# Fitting a minibinder to a bacterial tyrosine phosphatase

The site on this protein-tyrosine-phosphatase from Pseudomonadota poses a problem of mixed chemistry. Exposed aromatic rings lie beside glycine-rich backbone, and acidic side chains border small hydrophobic patches. A binder has to cover these surfaces while leaving their polar groups a partner or access to water.

Target sequence: MRVLFVCLGNICRSPTAEAVLRQRLQQAGLAERIEVDSAGTGDWHVGKAPDPRTQEAASRRGYDLSGLRGRQVSADDFSRFDLVLAMDGANLRDLQRMRPAQARGELDLYLRRYDLAVDEVPDPYYGGTEGFEQVLDLLEQASDALLIELKGRL

Starting binder, 89 residues: SEEERRKYFLKFIEKLAKRFEEDFRKNRKKFKSDEDKEKLAKKFAEEYAKEFKEEFEKNTDDKKLYYRMYAELNKQFKKVASKFGIPPV

A model of the two together, with the target as the first chain:
Amino acid sequence: MRVLFVCLGNICRSPTAEAVLRQRLQQAGLAERIEVDSAGTGDWHVGKAPDPRTQEAASRRGYDLSGLRGRQVSADDFSRFDLVLAMDGANLRDLQRMRPAQARGELDLYLRRYDLAVDEVPDPYYGGTEGFEQVLDLLEQASDALLIELKGRL
Amino acid sequence: SEEERRKYFLKFIEKLAKRFEEDFRKNRKKFKSDEDKEKLAKKFAEEYAKEFKEEFEKNTDDKKLYYRMYAELNKQFKKVASKFGIPPV
Repeated sequence: MRVLFVCLGNICRSPTAEAVLRQRLQQAGLAERIEVDSAGTGDWHVGKAPDPRTQEAASRRGYDLSGLRGRQVSADDFSRFDLVLAMDGANLRDLQRMRPAQARGELDLYLRRYDLAVDEVPDPYYGGTEGFEQVLDLLEQASDALLIELKGRL
Repeated sequence: SEEERRKYFLKFIEKLAKRFEEDFRKNRKKFKSDEDKEKLAKKFAEEYAKEFKEEFEKNTDDKKLYYRMYAELNKQFKKVASKFGIPPV
């Protein structure tokens, strides 16, 4: 089972989603059975570490993002990953355009799939400190629900 | 009403986006690199996000509305930043 999180730049939202789920998988003893990764629809930040503000907020909650590097989504991702989860509607639309007709993996909007109070993870880039905390709050809630689904699919 | 609050905050966000744009115009000749533009954008955006949060909390504790309006604020700031050549994230 392979899960891919996708946002625009792969430096704020999707690397956070990756780290949050990876920690839950480790705590549940599932880290060797379920692979998690993240990528961006754009290429502007390929090879870059996550945004320092994202790293600081995540670190306060025990998530280490420092080893993650941005990469761009490729067509192969839609077959390699069983579940591709977009952070917002723009990400989803871009992924729908990129997706090959023969792709086998599921593509969905992360927060909507798990019926959170809001459908989209807001881009925190032009917000203050609280924007990065809000991203973490939403991603933690969605990750708890996703873990339940992943356990049922094993 | 929720509709009246939504309209209020959309107008408030519009004002903040105009001020954000004016900050770029005032500082246009200081930019020597994309890094300089990004640093300034982050600084001003943080100040306006704090102002928005304070105004929101004076009016309501509706978290669902807060998330929606915060997303709109960021969307409008992205539009402004793109006018000045700042790469998206």

All structures and binding outcomes here come from computation, and none is tested at the bench. Each trial swaps binder residues in the parent, the best design so far.

## 1. Lys42Ile/Val89Gln

Lys42, in binder helix 2, forms a salt bridge with target Asp51 and rests on target Tyr125 and the like-charged Arg53. Val89, ending the binder's tail, touches Tyr125 and hydrogen-bonds backbone to backbone with target Gly9.

The predicted binding call is a gain, and this design becomes the parent. Ile42 keeps the packing without either charge interaction, while Gln89 stays on Tyr125 but loses the Gly9 bond. Relief of repulsion from Arg53 may help, though neither swap is tested alone.

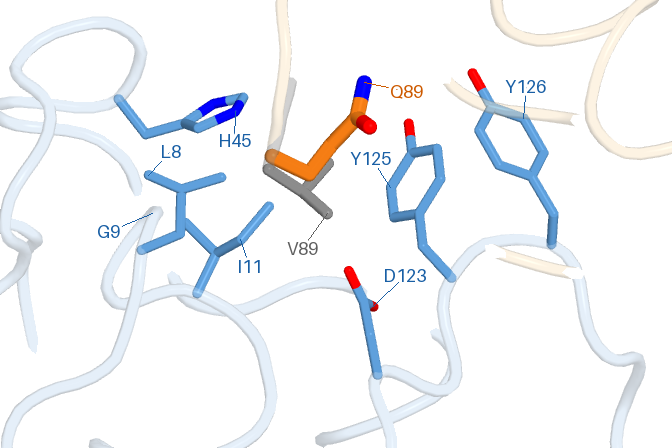
Val89Gln near target Gly9, His45 and Tyr125, with the old side chain gray, the new one orange and target residues blue. The close-ups each come from a single predicted structure, whose polar contacts are dashed; the discussion ignores those that don't recur across predictions.

## 2. Glu38Asp/Ile42Gln

In helix 2, Glu38 hydrogen-bonds to target Tyr125, and Ile42 lies against that ring and target Arg53.

The pair has a neutral influence on predicted binding, so the parent stays. Asp38 and Gln42 both hydrogen-bond to Tyr125, and Gln42 still touches Arg53. Position 42 apparently accepts an uncharged polar side chain as well as a hydrophobic one.

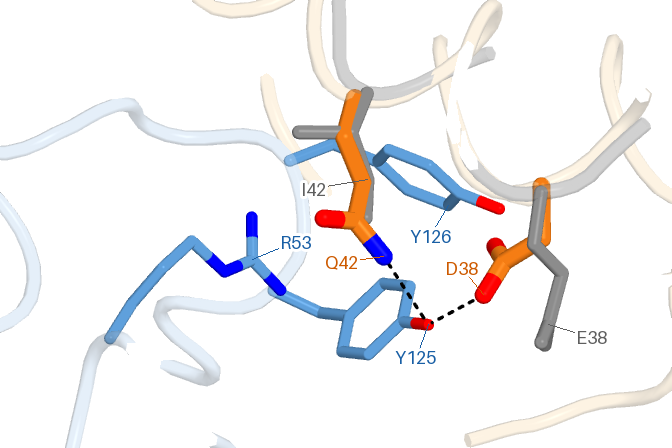
Glu38Asp and Ile42Gln beside target Arg53, Tyr125 and Tyr126.

## 3. Lys78Ile/Pro88Trp

Lys78, in binder helix 3, pairs with target Asp123 and leans on target Tyr126. Pro88, in the tail, sits against target Trp44.

These swaps weaken modelled binding and are dropped. Ile78 loses the salt bridge and only grazes Tyr126. Trp88 lies on target Leu8 instead, and binder Pro87 also leaves Trp44. The lost charge pair or the shifted tail could be responsible.

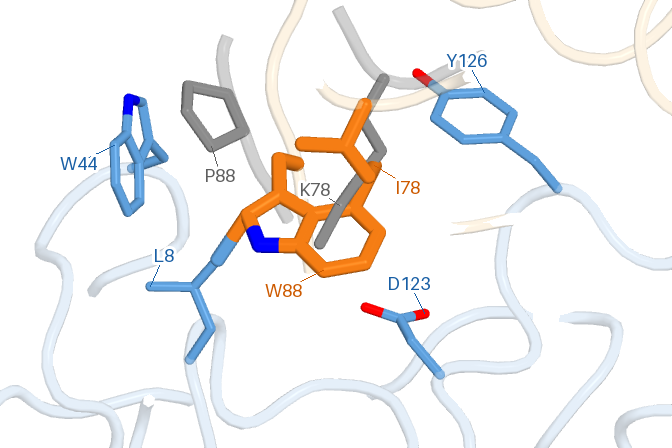
Lys78Ile and Pro88Trp with target Leu8, Trp44, Asp123 and Tyr126.

## 4. Tyr70Glu/Phe77Leu

From helix 3, Tyr70 covers target Pro122, Gly127 and Gly131 and hydrogen-bonds to the Gly127 backbone. Phe77 contacts target Tyr126.

The computed call is a loss, and the parent is retained. Leu77 still reaches Tyr126, but Glu70 makes only faint contact. Glycines leave backbone exposed for a flat ring to cover, so losing Tyr70 is the likelier cause, although the swaps are not separated.

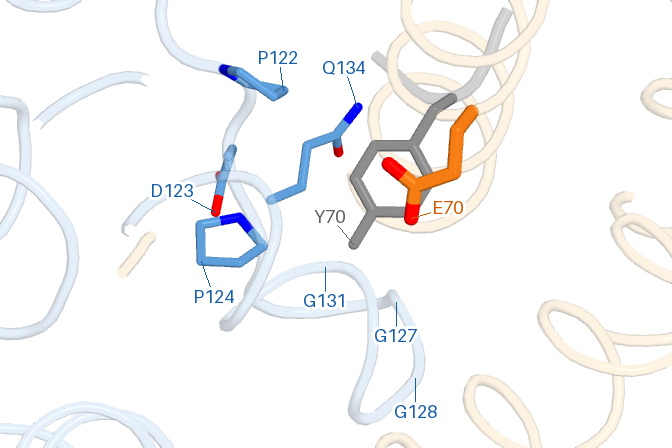
Tyr70Glu near target Pro122, Gly127, Gly131 and Gln134.

## 5. Ala49Gly

The methyl group of Ala49, in helix 2, meets target Gly127.

This swap disfavors binding in the prediction and is discarded. Gly49 has no lasting contact with the target. Removing the side chain probably leaves a gap, and glycine may also loosen the helix.

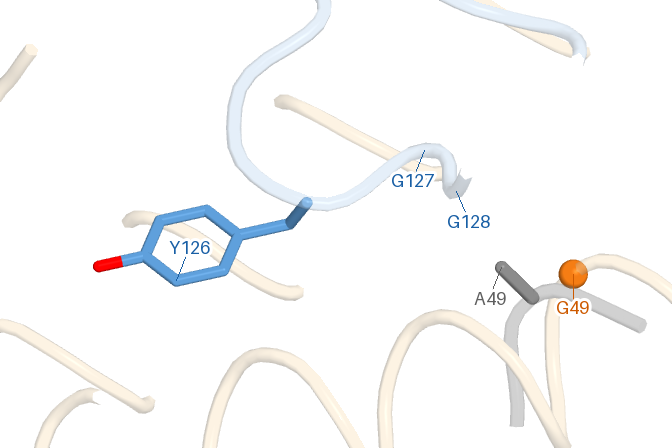
Ala49Gly opposite target Tyr126, Gly127 and Gly128.

## 6. Lys63Arg

Lys63, in helix 3, has no persistent partner on the target.

The swap leaves predicted binding essentially unchanged and is not adopted here. Arg63 finds no partner either, as might be expected when one long cation replaces another away from the contact surface.

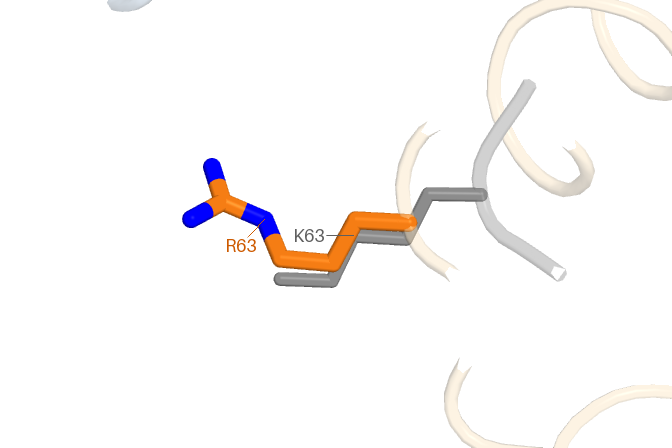
Lys63Arg, with no target residue near enough to draw.

## 7. Tyr66Ile/Gln89Asp

Tyr66, in helix 3, brushes target Glu130 and Gln134. Gln89 rests on target Tyr125.

The predicted call is no real change, so the parent stands. Ile66 only skims Gln134. Asp89 forms a salt bridge with target Arg13 and hydrogen bonds with the Gly9 backbone and His45, but it also approaches target Asp123. Repulsion there, along with binder Lys53 losing its salt bridge to Glu130, may cancel the benefit.

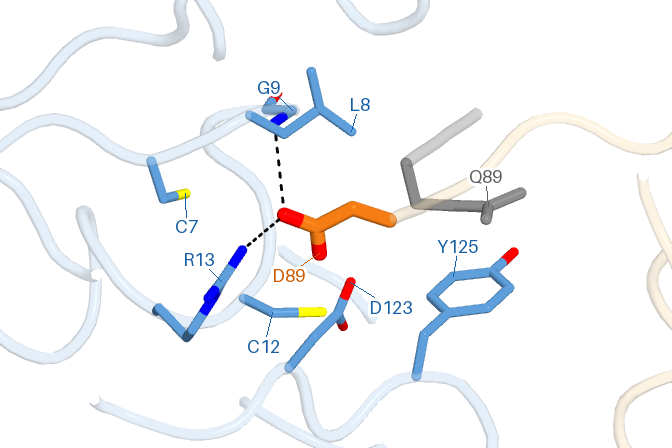
Gln89Asp among target Leu8, Gly9, Arg13 and Asp123.

## 8. Lys63Arg/Tyr66Lys/Ala71Leu

All three positions lie in helix 3. Lys63 and Ala71 make no consistent target contact, and Tyr66 lightly touches target Glu130 and Gln134.

The combination favors predicted binding and becomes the parent. Lys66 forms a salt bridge with Glu130 as binder Lys53 gives up its own. Leu71 reaches target Pro122, and Arg63 just brushes target Asp137. Since Lys63Arg alone is neutral, the gain probably comes from the new charge pair, the leucine's hydrophobic contact, or both.

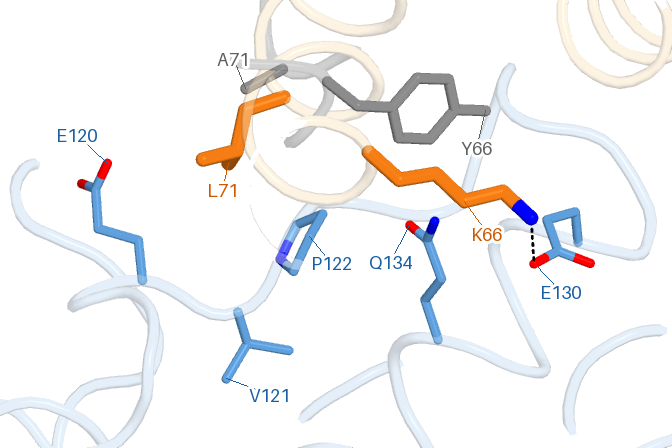
Tyr66Lys and Ala71Leu near target Glu120, Pro122 and Glu130.

## 9. Lys53Leu/Tyr67Met

Lys53, in helix 2, lies along target Glu130. Tyr67, in helix 3, spans target Val118, Gln134 and Leu138.

The pair sharply weakens computed binding and is set aside. Leu53 still touches Glu130, while Met67 keeps only Leu138. A hydrocarbon replacing a cation beside a carboxylate is a plausible cost, but this trial cannot separate it from the change at 67.

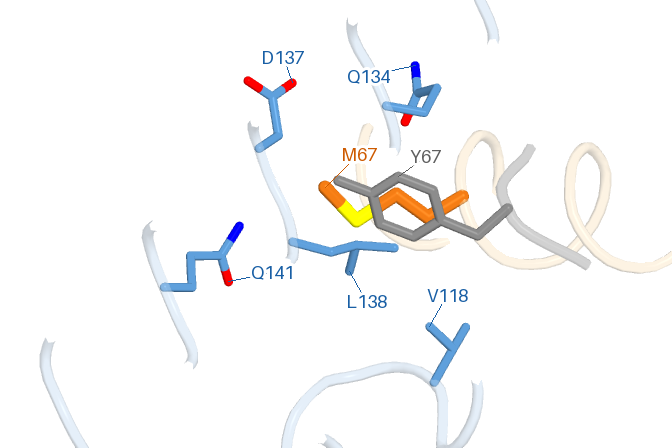
Tyr67Met facing target Val118, Gln134 and Leu138.

## 10. Ile42Val/Ala49Met

Along helix 2, Ile42 contacts target Arg53 and Tyr125, and Ala49 contacts target Gly127.

The modelled call is little or no change, and the parent remains. Val42 packs against target Tyr126 instead, and Met49 keeps the Gly127 contact. Together with the glycine result, this suggests that position 49 benefits from having a side chain but tolerates different sizes.

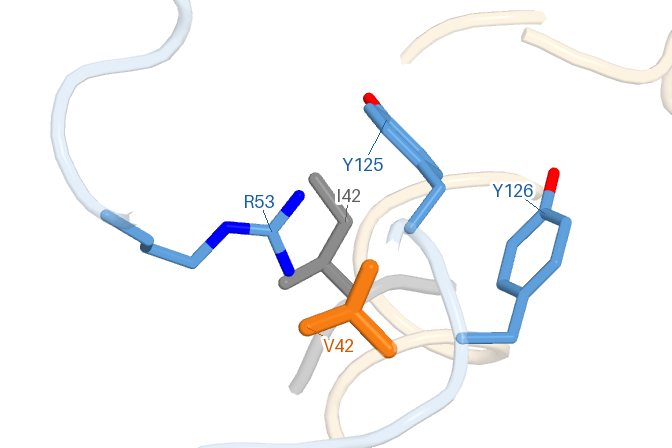
Ile42Val beside target Arg53, Tyr125 and Tyr126.

## 11. Arg68Glu/Asn74Lys

In helix 3, Arg68 grazes target Val118. Asn74 sits against target Asp123 and hydrogen-bonds to the backbone of target Tyr126.

The swaps strongly disfavor predicted binding and are dropped. The binder has no reliable modelled placement, so new contacts cannot be read. Lysine may be too long for the asparagine's place against the backbone, or Glu68 may be repelled by this acidic region.

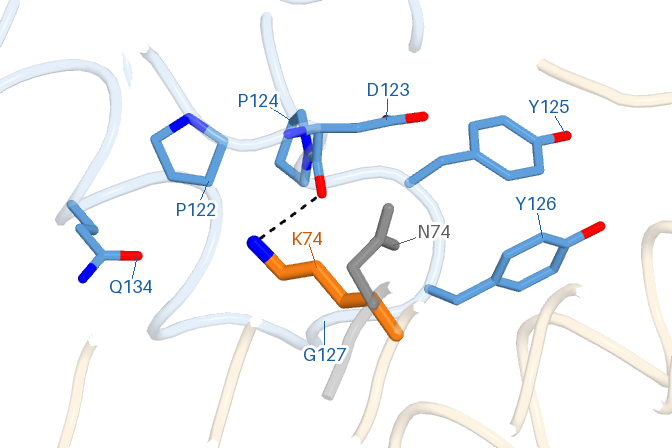
Asn74Lys near target Pro122, Asp123 and Tyr126.

## 12. Tyr70Leu/Pro87Glu

Tyr70 now lies across target Gly127, Glu130 and Gln134. Pro87, in the tail, rests on target Trp44.

This pair greatly weakens predicted binding, and the parent is kept. Leu70 holds only Gln134, while Glu87 stays on Trp44 and adds a hydrogen bond to it. As with Glu70, losing the ring shrinks the covered surface, though a more flexible tail could also contribute.

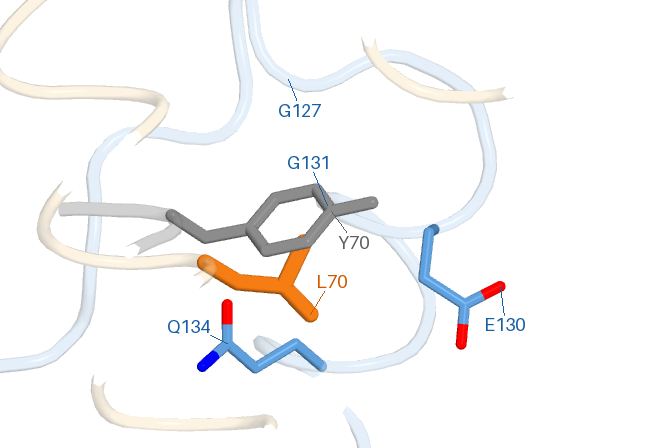
Tyr70Leu by target Gly127, Glu130, Gly131 and Gln134.

## 13. Pro87Leu/Gln89Asn

Pro87 touches target Trp44. In the current parent, Gln89 rests on target Tyr125 and hydrogen-bonds to target His45 and the Gly9 backbone.

The computed call is a large loss, and neither swap is kept. Leu87 retains Trp44, while Asn89 touches target Ile11 and Tyr125 but loses the hydrogen bonds. Shortening alone is an unconvincing explanation, because Asp89 is tolerated. Both replacements of Pro87 accompany large losses, hinting that its rigidity positions the tail.

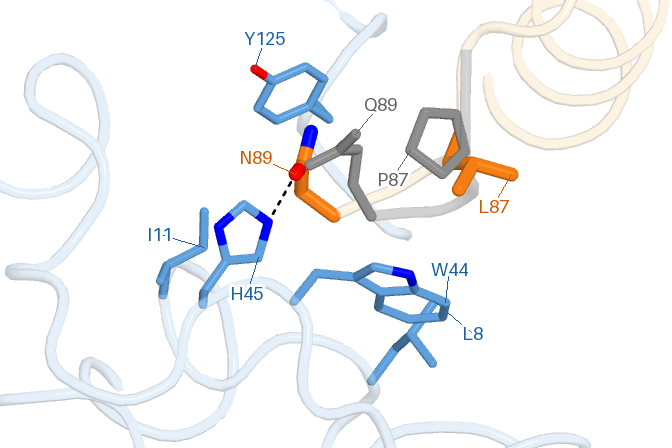
Pro87Leu and Gln89Asn with target Ile11, Trp44, His45 and Tyr125.

## 14. Glu38Gly/Lys66Met

Glu38 makes only light contact with target Tyr125 in this parent, and Lys66 holds its salt bridge with target Glu130.

The pair disfavors modelled binding and is discarded. Gly38 loses touch with the target, and Met66 merely skims Glu130 and Gln134. Methionine has roughly lysine's reach without its charge, so the missing salt bridge is a likely cost. Glycine in helix 2 may be another.

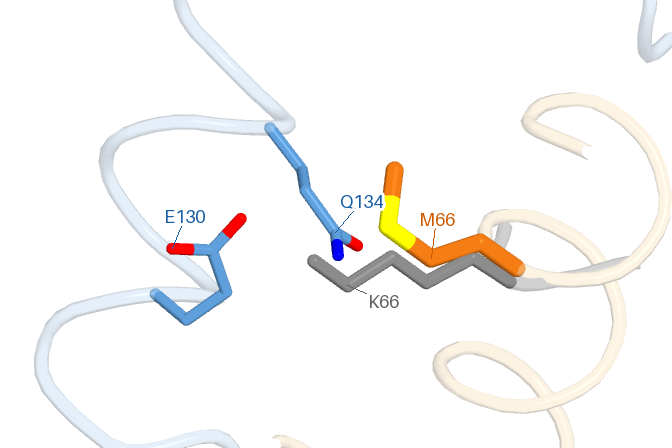
Lys66Met next to target Glu130 and Gln134.

## 15. Tyr67Gln

Tyr67 extends from helix 3 over target Val118, Gln134 and Leu138.

The swap strengthens predicted binding and enters the parent. Gln67 keeps only Leu138, while binder Glu38, Ala41 and Ile42 pick up target Tyr126. The binder may be settling differently, but the contacts do not clearly explain the gain, since Met67 also keeps only Leu138. The ring is evidently dispensable, which adds to the suspicion on Lys53Leu in trial 9.

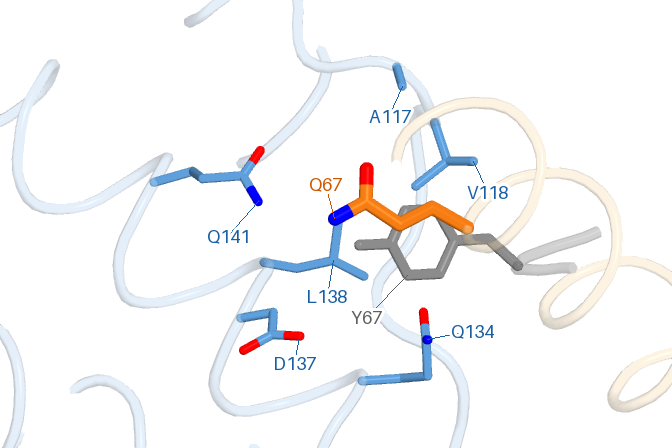
Tyr67Gln facing target Val118, Gln134, Asp137 and Leu138.

## 16. Ala45Gly/Pro88Gln

Ala45, in helix 2, presses on target Tyr126 and Gly127. Pro88 now contacts target Leu8.

The predicted call is a gain, and both swaps are carried forward. Gly45 only lightly touches target Tyr126 through Gly128. Gln88 keeps Leu8 and adds a hydrogen bond from its backbone to target Trp44. Unlike proline, glutamine has a backbone NH to offer, and it is slimmer than the tryptophan tried earlier. That may help, but neither swap is isolated.

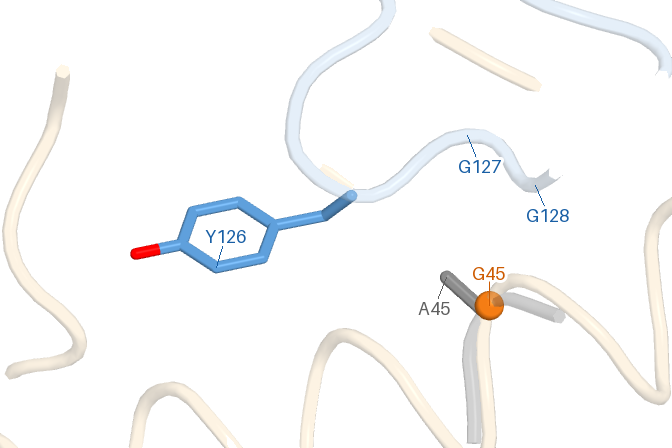
Ala45Gly opposite target Tyr126, Gly127 and Gly128.

## What this target wants from a binder

The best design comes from trial 16 and is predicted to bind far better than the start, with a confidently modelled interface. It carries Lys42Ile/Ala45Gly/Lys63Arg/Tyr66Lys/Tyr67Gln/Ala71Leu/Pro88Gln/Val89Gln.

Final sequence: SEEERRKYFLKFIEKLAKRFEEDFRKNRKKFKSDEDKEKLAIKFGEEYAKEFKEEFEKNTDDRKLKQRMYLELNKQFKKVASKFGIPQQ

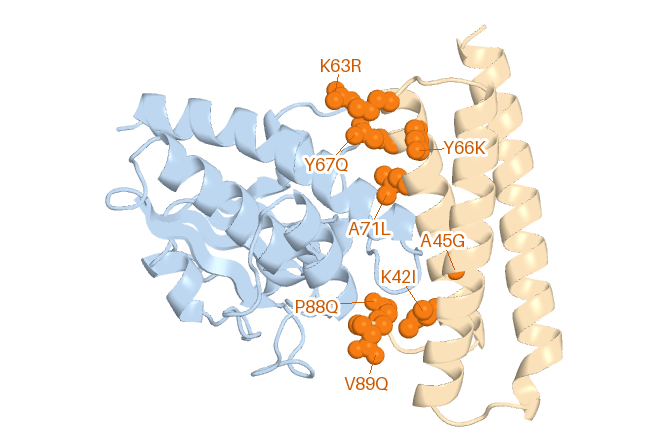
The final complex, with the target pale blue, the binder pale orange and side chains that differ from the start as orange spheres.

On helix 3, the predictions favor an aromatic ring at 70 over target Pro122 and Gly131, hydrophobic Leu71 beside it, and compact, polar Asn74 bonding to target backbone. Glutamine suits position 67, against target Leu138. Binder Lys53, Lys66, Lys75 and Lys78 supply positive charge near target Glu130, Glu120 and Asp123.

On helix 2, they favor an uncharged residue at 42 and a hydrogen-bonding one at 38, near target Tyr125 and Tyr126. In the tail, they favor Pro87 followed by glutamines that bond to target Gly9, Trp44 and His45.

They argue against glycine at 49, the one isolated loss. With less certainty, because the swaps come in pairs, they also argue against replacing Tyr70 or Pro87, stripping the charge from Lys53, Lys66 or Lys78, placing tryptophan at 88, and combining Glu68 with Lys74.